# Pairing a helical minibinder with an acidic protein surface

A surface rich in carboxylates is comfortable in water. To cover it, a binder must compensate for the water it displaces while also fitting the nonpolar side chains that lie among the charges. This site on a response regulator from Agathobacter poses that problem for a 65-residue minibinder.

Target sequence, possibly one domain of the protein: MRVLNIEDDTFKHNDICKALSGCGIKDIEWSNNLADGWKQIKNSIDSNNPYDLIITDMYYPDEPGGREEQSGDVLIDRVIKNKITIPVILCSSVNLKYPEIYGCVYYSRERNWEADMQKLVNSLVAG

Starting binder: SPSYDDIMDILREAAKHPTDRARLERALALAEDYLRENGASMTESELQRVQHSYDRARKKLDALQ

Every structure here is a prediction, and every verdict on binding is inferred from those predictions without measurement. Each mutant is made from and compared with the template, meaning the best design so far.

## Where helices 1 and 3 meet the target

What does R49Y do in helix 3, where the binder's Arg49 forms salt bridges with the target's Asp73 and Asp77 and lies against its Tyr98, sharing a hydrogen bond?

The mutant ranks lower than the starting design and cannot be placed reliably on the target. A bulky neutral ring probably leaves those carboxylates short of positive partners.

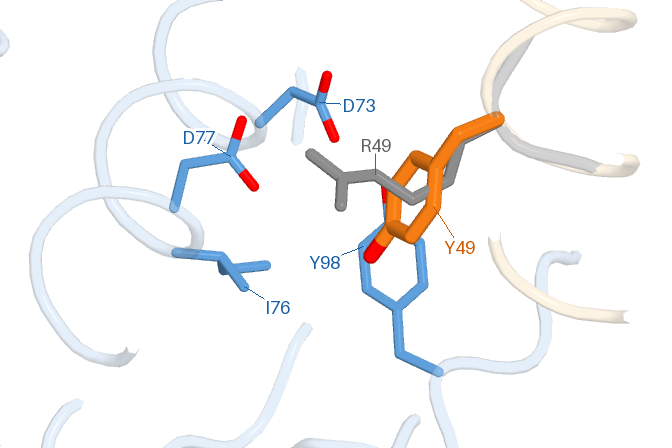
R49Y is overlaid on the template's pose, with the old side chain gray, the new one orange and target Asp73, Asp77 and Tyr98 blue. These views use one predicted model apiece and draw its polar contacts as dashes; only those that persist from model to model count as bonds in the text.

How do K16R and H52L fare together? Lys16 in helix 1 pairs with target Asp62, hydrogen-bonds to the Arg67 backbone and touches Glu69. His52 in helix 3 hydrogen-bonds to target Tyr59 and nestles among Tyr59, Val94 and Leu96.

The modelled interface improves, and this mutant becomes the template. Arg16 keeps the lysine's contacts, while Leu52 meets target Met58. The binder's Gln48 also reaches target Leu96, although its Lys60 approaches the like-charged target Arg67. Better nonpolar packing is a plausible cause, but neither mutation can be credited separately.

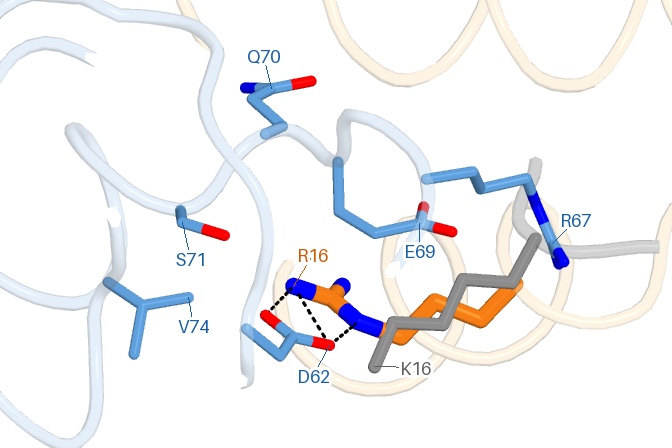
K16R is shown with target Asp62, Arg67 and Glu69.

What follows from P2Y, R16K and E37R? The binder's Pro2, in a loop, and Glu37, in helix 2, have no lasting target contact, whereas Arg16 engages target Asp62, Arg67 and Glu69.

The result is a predicted loss, with no dependable pose. Since lysine made the same contacts in the starting design, suspicion falls on the other mutations, though contacts cannot explain their effect.

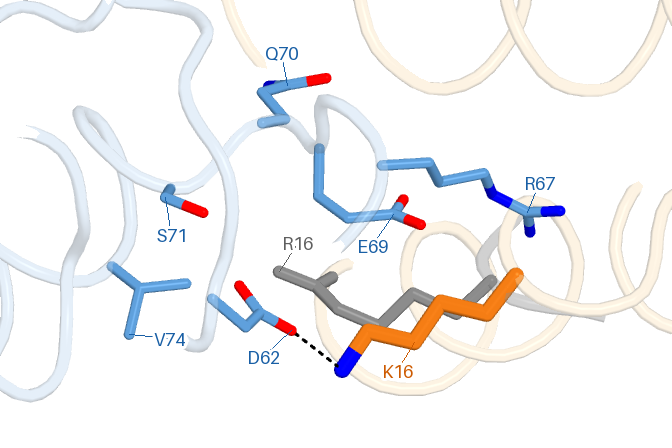
R16K appears beside target Asp62, Arg67 and Glu69.

What happens when R12E and R56D reverse two binder charges? Arg12 in helix 1 bridges target Asp73 and Asp77 and touches Val74. Arg56 in helix 3 rests against target Tyr59 and hydrogen-bonds to the Glu68 backbone.

This mutant ranks far lower, and its placement is uncertain. The new carboxylates would face an acidic surface, so repulsion is likely, with each mutation's share unknown.

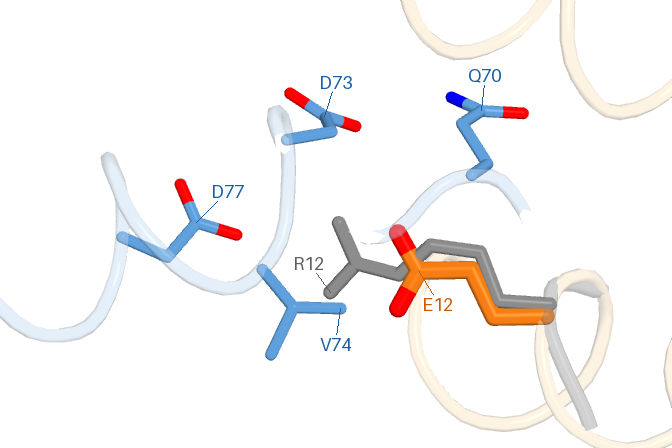
R12E is laid onto the template's pose near target Asp73, Val74 and Asp77.

## Along helix 3

Does L47R matter, given that the binder's Leu47 has no consistent partner on the target?

The ranking is essentially unchanged, and the template stays. Arg47 finds no steady partner either, suggesting that added positive charge counts for little unless it reaches an acid.

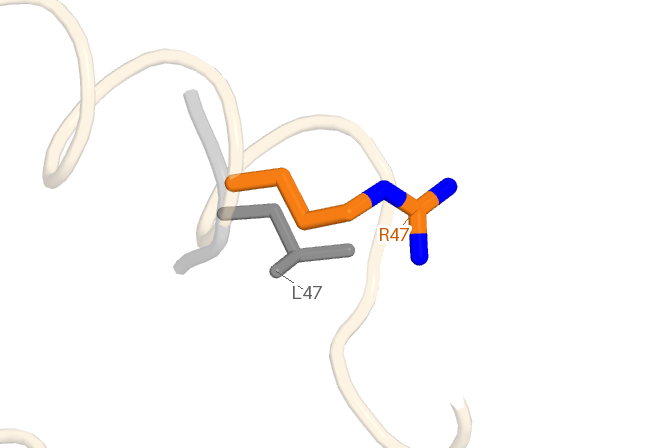
L47R is shown with no target residue near enough to draw.

What is the effect of S53A, which removes the hydroxyl that hydrogen-bonds binder Ser53 to target Gln70?

The modelled interface holds about level, and serine is retained. Ala53 only grazes Gln70. The hydrogen bond may be worth little more than those its partners could make with water.

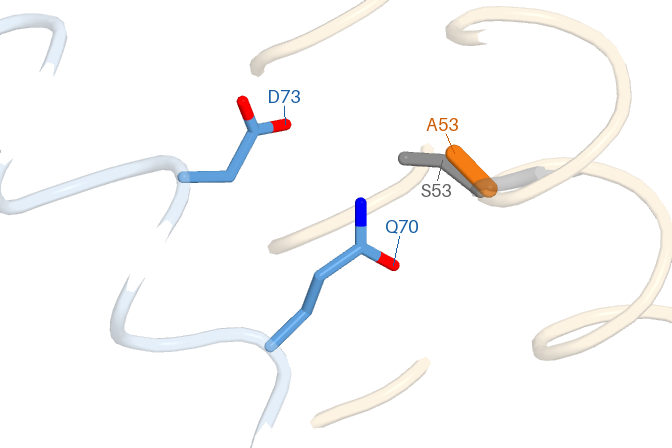
S53A is drawn with target Gln70 and Asp73.

## Facing the target's loops

How does the binder respond to R16F, P18Y and L52Q? Arg16 contacts target Asp62, Arg67 and Glu69, the binder's loop residue Pro18 leans on that same Arg67, and Leu52 meets target Met58.

A large predicted loss follows, leaving no trustworthy pose. Phenylalanine cannot form the salt bridge and glutamine is a more polar neighbour for methionine, so either could contribute, as could replacing the rigid proline.

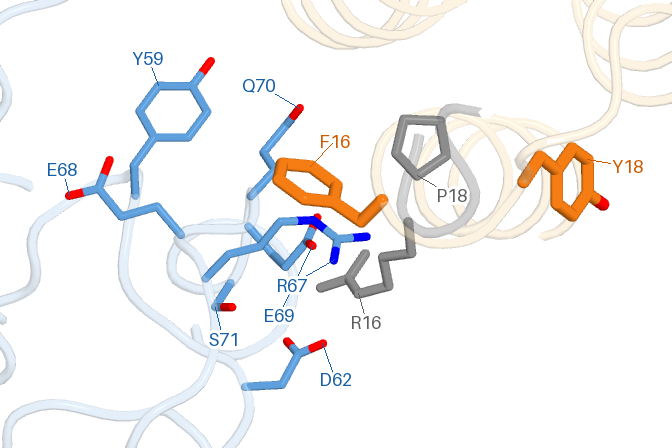
R16F and P18Y are overlaid on the template's pose near target Asp62, Arg67 and Glu69.

Where does a mutant with R16G, Q48Y and R49M rank? Arg16 pairs with target Asp62, Gln48 touches target Leu96 and hydrogen-bonds to the Lys97 backbone, and Arg49 engages target Asp73, Asp77 and Tyr98.

It ranks far lower, with no reliable placement. Both helices give up salt-bridging groups, and glycine may also loosen helix 1, but no single mutation can be blamed.

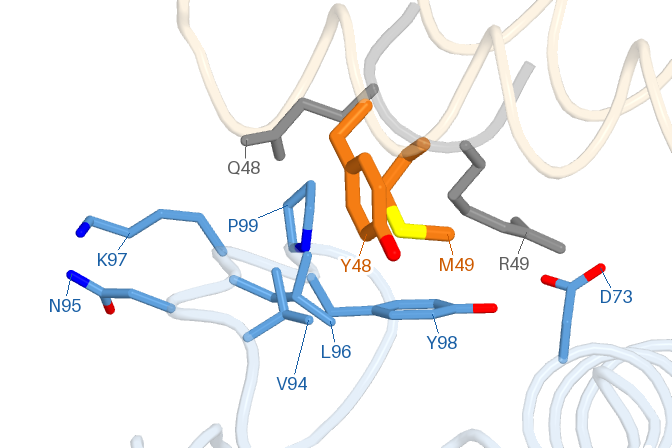
R49M and Q48Y are shown with target Asp73, Leu96, Lys97 and Tyr98.

## Around the target's Asp73 and Asp77

What does M8K do in helix 1, where Met8 only brushes target Gln70 and Asp73?

The modelled interface improves greatly, making this the new template. Lys8 forms a salt bridge with target Asp77. Elsewhere, binder Arg49 loses its hydrogen bond to target Tyr98, and binder Lys60 no longer sits close to target Arg67. The likely benefit is that a nearly idle position now puts positive charge within reach of a carboxylate.

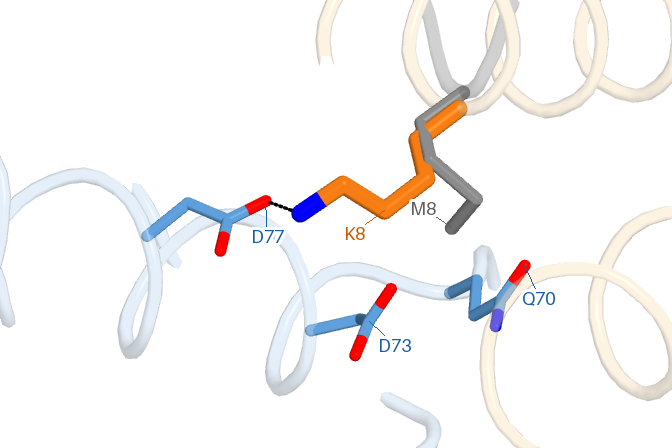
M8K is shown facing target Gln70, Asp73 and Asp77.

What comes of combining D5W, R49M and R56W? In this template, Asp5 of helix 1 scarcely reaches target Lys81. Arg49 pairs with target Asp73, Asp77 and Glu100 and touches Tyr98. Arg56 contacts target Tyr59 and the Glu68 backbone and forms a salt bridge with Glu69.

The combination is a predicted loss. Trp5 lies across target Asp77, Ile80 and Lys81, Met49 touches target Tyr98, and Trp56 rests on target Tyr59 and Glu69 without the arginine's polar bonds. Binder Lys8 gains a salt bridge to target Asp73, while binder Asp9 comes near the like-charged target Asp77. Lost polar bonds and this repulsion may outweigh the new packing.

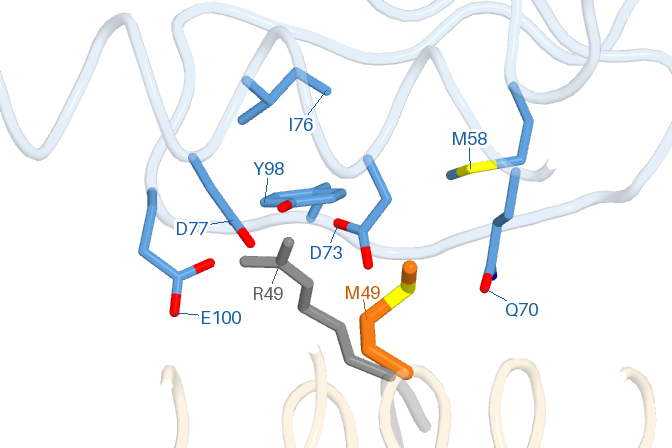
R49M is drawn among target Met58, Asp73, Asp77, Tyr98 and Glu100.

How about R12Q with R49W? Both binder arginines pair with target Asp73 and Asp77. Arg12 also touches target Gln70 and Val74, and Arg49 reaches target Tyr98 and Glu100.

The predicted loss is large, and no pose can be trusted. Removing both charges probably leaves the aspartates poorly compensated, and tryptophan may be hard to accommodate.

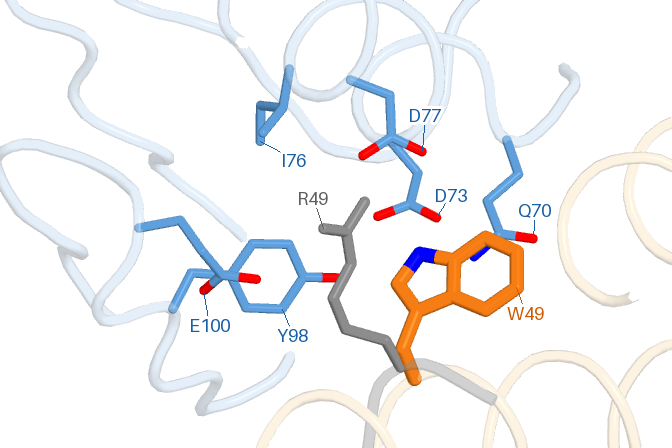
R49W is laid onto the template's pose beside target Asp73, Asp77, Tyr98 and Glu100.

What do D5W, R16K and R49M do together? Asp5 has only a glancing contact with target Lys81, Arg16 engages target Asp62, Arg67 and Glu69, and Arg49 meets target Asp73, Asp77, Tyr98 and Glu100.

This mutant ranks higher, and all three mutations enter the template. Trp5 covers target Asp77, Ile80 and Lys81, Lys16 preserves the arginine's contacts, and Met49 fits against target Met58, Asp73 and Tyr98. Binder Lys8 now bridges target Asp73 as well as Asp77, which may free position 49 to be nonpolar. The earlier mutant with D5W and R49M carried R56W instead of R16K, which hints that Trp56 was costly without isolating it.

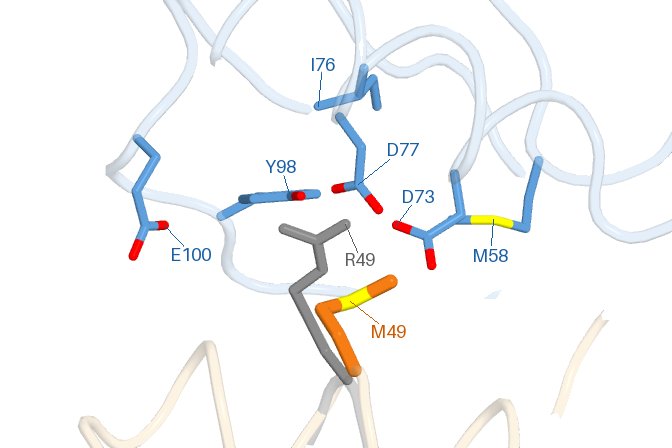
R49M appears with target Met58, Asp73, Asp77 and Tyr98.

## Beside the target's Tyr59 and Gln70

How does S53A fare in this template, where Ser53 still hydrogen-bonds to target Gln70?

Again there is no appreciable predicted gain or loss, and serine stays. Ala53 makes only faint contact with Gln70, supporting the view that this hydrogen bond is dispensable.

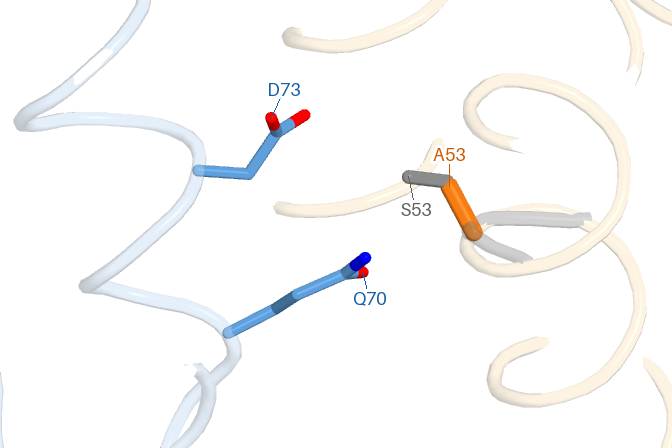
S53A is shown next to target Gln70 and Asp73.

What does R56F change, given that Arg56 lies against target Tyr59, hydrogen-bonds to the Glu68 backbone and pairs with Glu69?

The modelled interface deteriorates. Phe56 touches target Tyr59, Glu69 and Gln70 but makes no polar bonds. Binder Leu52 gains contact with target Leu96, Trp5 loses target Ile80, and Lys60 nears target Arg67. Ring packing apparently cannot replace arginine's mix of charge and hydrogen bonding.

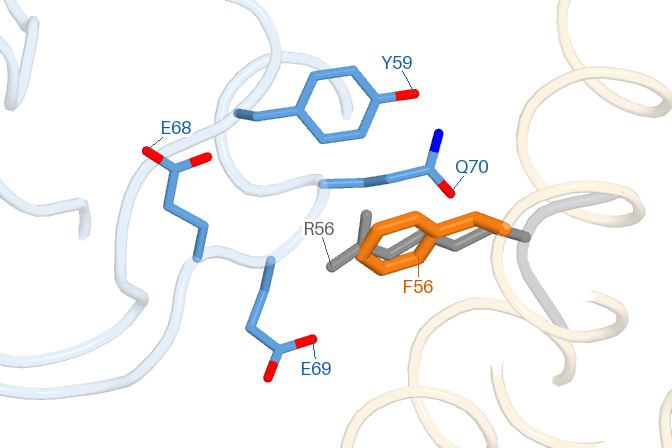
R56F is drawn with target Tyr59, Glu68, Glu69 and Gln70.

How do L52E, S53T and R56L affect helix 3? Leu52 touches target Met58, Ser53 bonds to target Gln70, and Arg56 engages target Tyr59, Glu68 and Glu69.

Together they bring a large predicted loss. Glu52 merely skims target Gln70, Val94 and Leu96, Thr53 keeps the hydrogen bond, and Leu56 rests on target Gln70. Binder Trp5, Arg12 and Gln48 lose their respective contacts with target Ile80, Gln70 and the Lys97 backbone. An acid in a nonpolar spot and the missing arginine are both plausible causes.

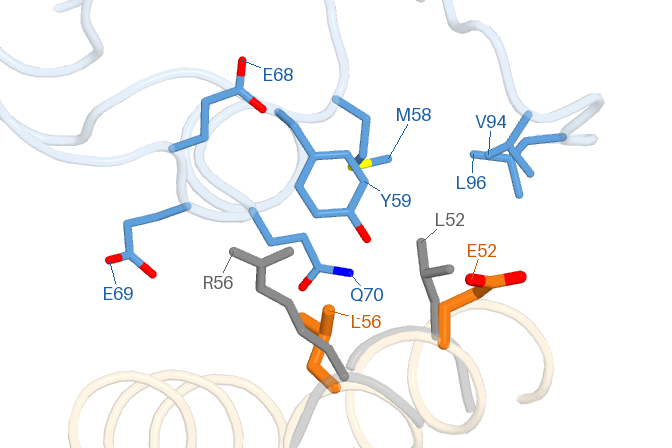
R56L and L52E are shown with target Met58, Tyr59, Glu69, Gln70 and Leu96.

What results from P2Y with R56W? Pro2 has no steady target partner, while Arg56 contacts target Tyr59, Glu68 and Glu69.

The mutant ranks far lower. Tyr2 makes no lasting contact, and Trp56 lies against target Tyr59 and Glu69 without the salt bridge or backbone hydrogen bond. Those missing bonds probably account for part of the loss.

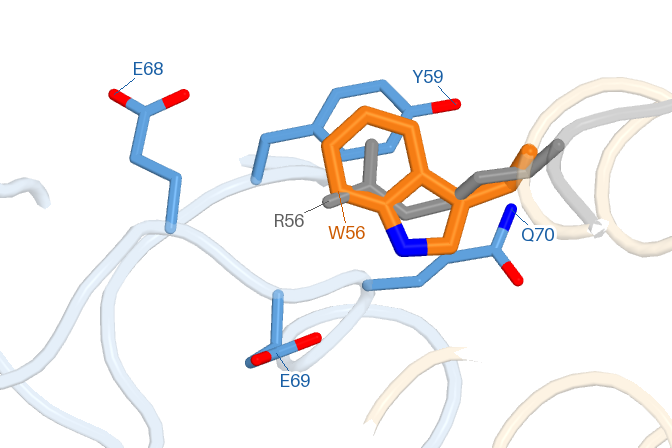
R56W appears beside target Tyr59, Glu68 and Glu69.

What if R56Y puts a hydroxyl-bearing ring where Arg56 meets target Tyr59, the Glu68 backbone and Glu69?

The modelled interface deteriorates sharply. Tyr56 retains the Tyr59 contact and the backbone hydrogen bond, but not the salt bridge. Binder Leu52 gains target Leu96, while Lys16 loses target Glu69. This points to the importance of charge at position 56, although the contacts do not clearly explain why tyrosine costs more than phenylalanine.

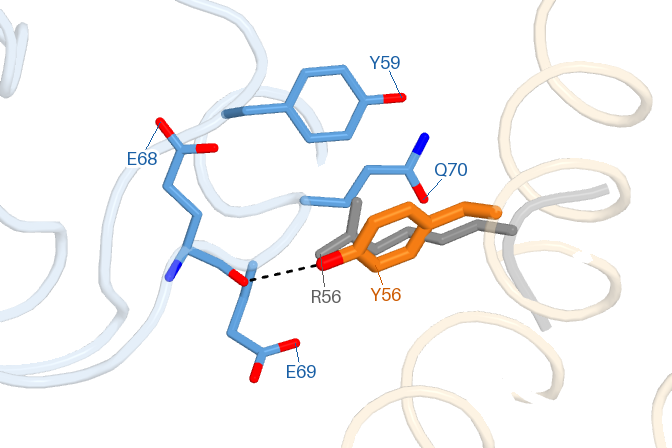
R56Y is shown near target Tyr59, Glu68 and Glu69.

Where does V50T with R56W rank? Val50 in helix 3 has no persistent target contact, and Arg56 again starts against target Tyr59, Glu68 and Glu69.

It ranks lower. Thr50 finds no steady partner, and Trp56 again touches target Tyr59 and Glu69 without polar bonds, the likely source of the loss. The drop is smaller than when P2Y accompanies R56W, so the companion mutation seems to matter.

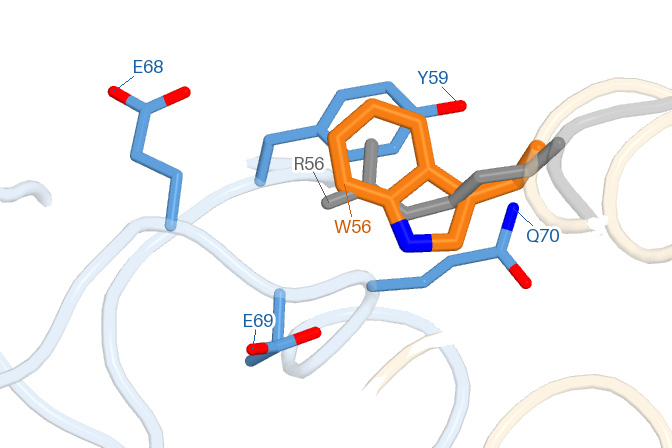
R56W is drawn with target Tyr59, Glu68, Glu69 and Gln70.

What does P2Y do alongside S53A, when Pro2 has no regular target contact and Ser53 hydrogen-bonds to target Gln70?

The pair gives a predicted loss. Tyr2 remains without a partner, Ala53 grazes target Gln70, and binder Leu52 now touches that glutamine too. Because S53A alone is neutral in this template, P2Y is the likely cause. The contacts do not explain why, though proline may help shape the start of helix 1.

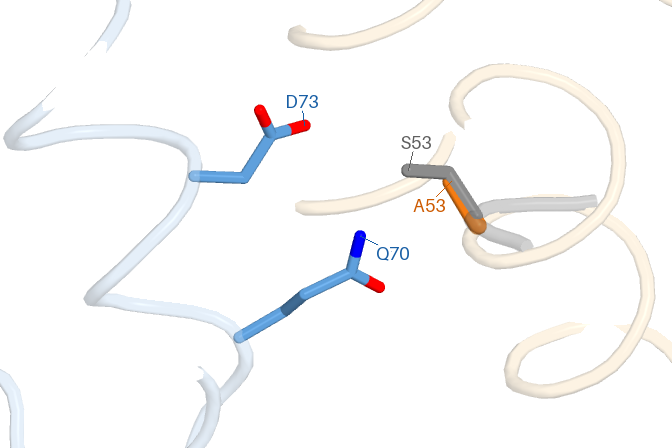
S53A appears with target Gln70 and Asp73.

## The whole interface

The best design is the template produced by D5W, R16K and R49M, and it ranks far higher than the start. With position 16 back to lysine, its net mutations are D5W, M8K, R49M and H52L, and its interface is predicted with confidence.

Final binder: SPSYWDIKDILREAAKHPTDRARLERALALAEDYLRENGASMTESELQMVQLSYDRARKKLDALQ

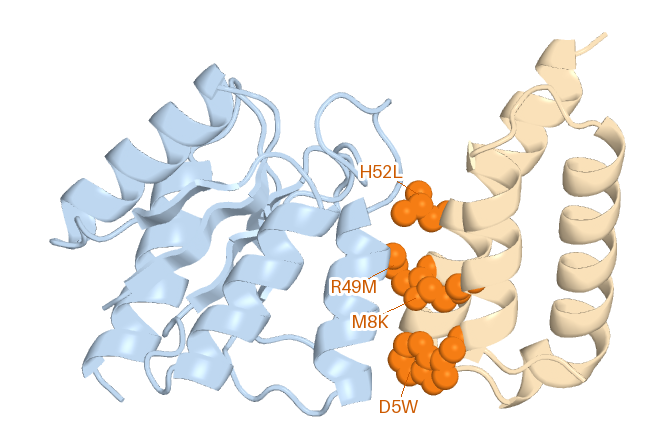
The final complex shows the target in pale blue and the binder in pale orange, with side chains that differ from the start as orange spheres.

The predictions favor positive side chains placed directly at the target's acids: Lys8 and Arg12 at target Asp73 and Asp77, lysine or arginine at position 16 for target Asp62, and Arg56 at target Glu69, where it also meets Tyr59 and the Glu68 backbone. Single mutations support Lys8 and Arg56 most directly.

Around these charges they favor nonpolar packing, with Trp5 by target Ile80, Leu52 on target Met58, and Met49 against target Met58 and Tyr98, though each arrives with other mutations and Met49 is favored only in a design containing Lys8. Binder Ser45 and Gln48 add hydrogen bonds to target Glu100 and the Lys97 backbone, while position 53 accepts serine or alanine.

They disfavor mutants that put acids at binder positions 12, 52 or 56, aromatic rings at 49 or 56, or tyrosine in place of Pro2. Above all, they argue against removing a positive charge from the interface unless another side chain can take over its carboxylate partners.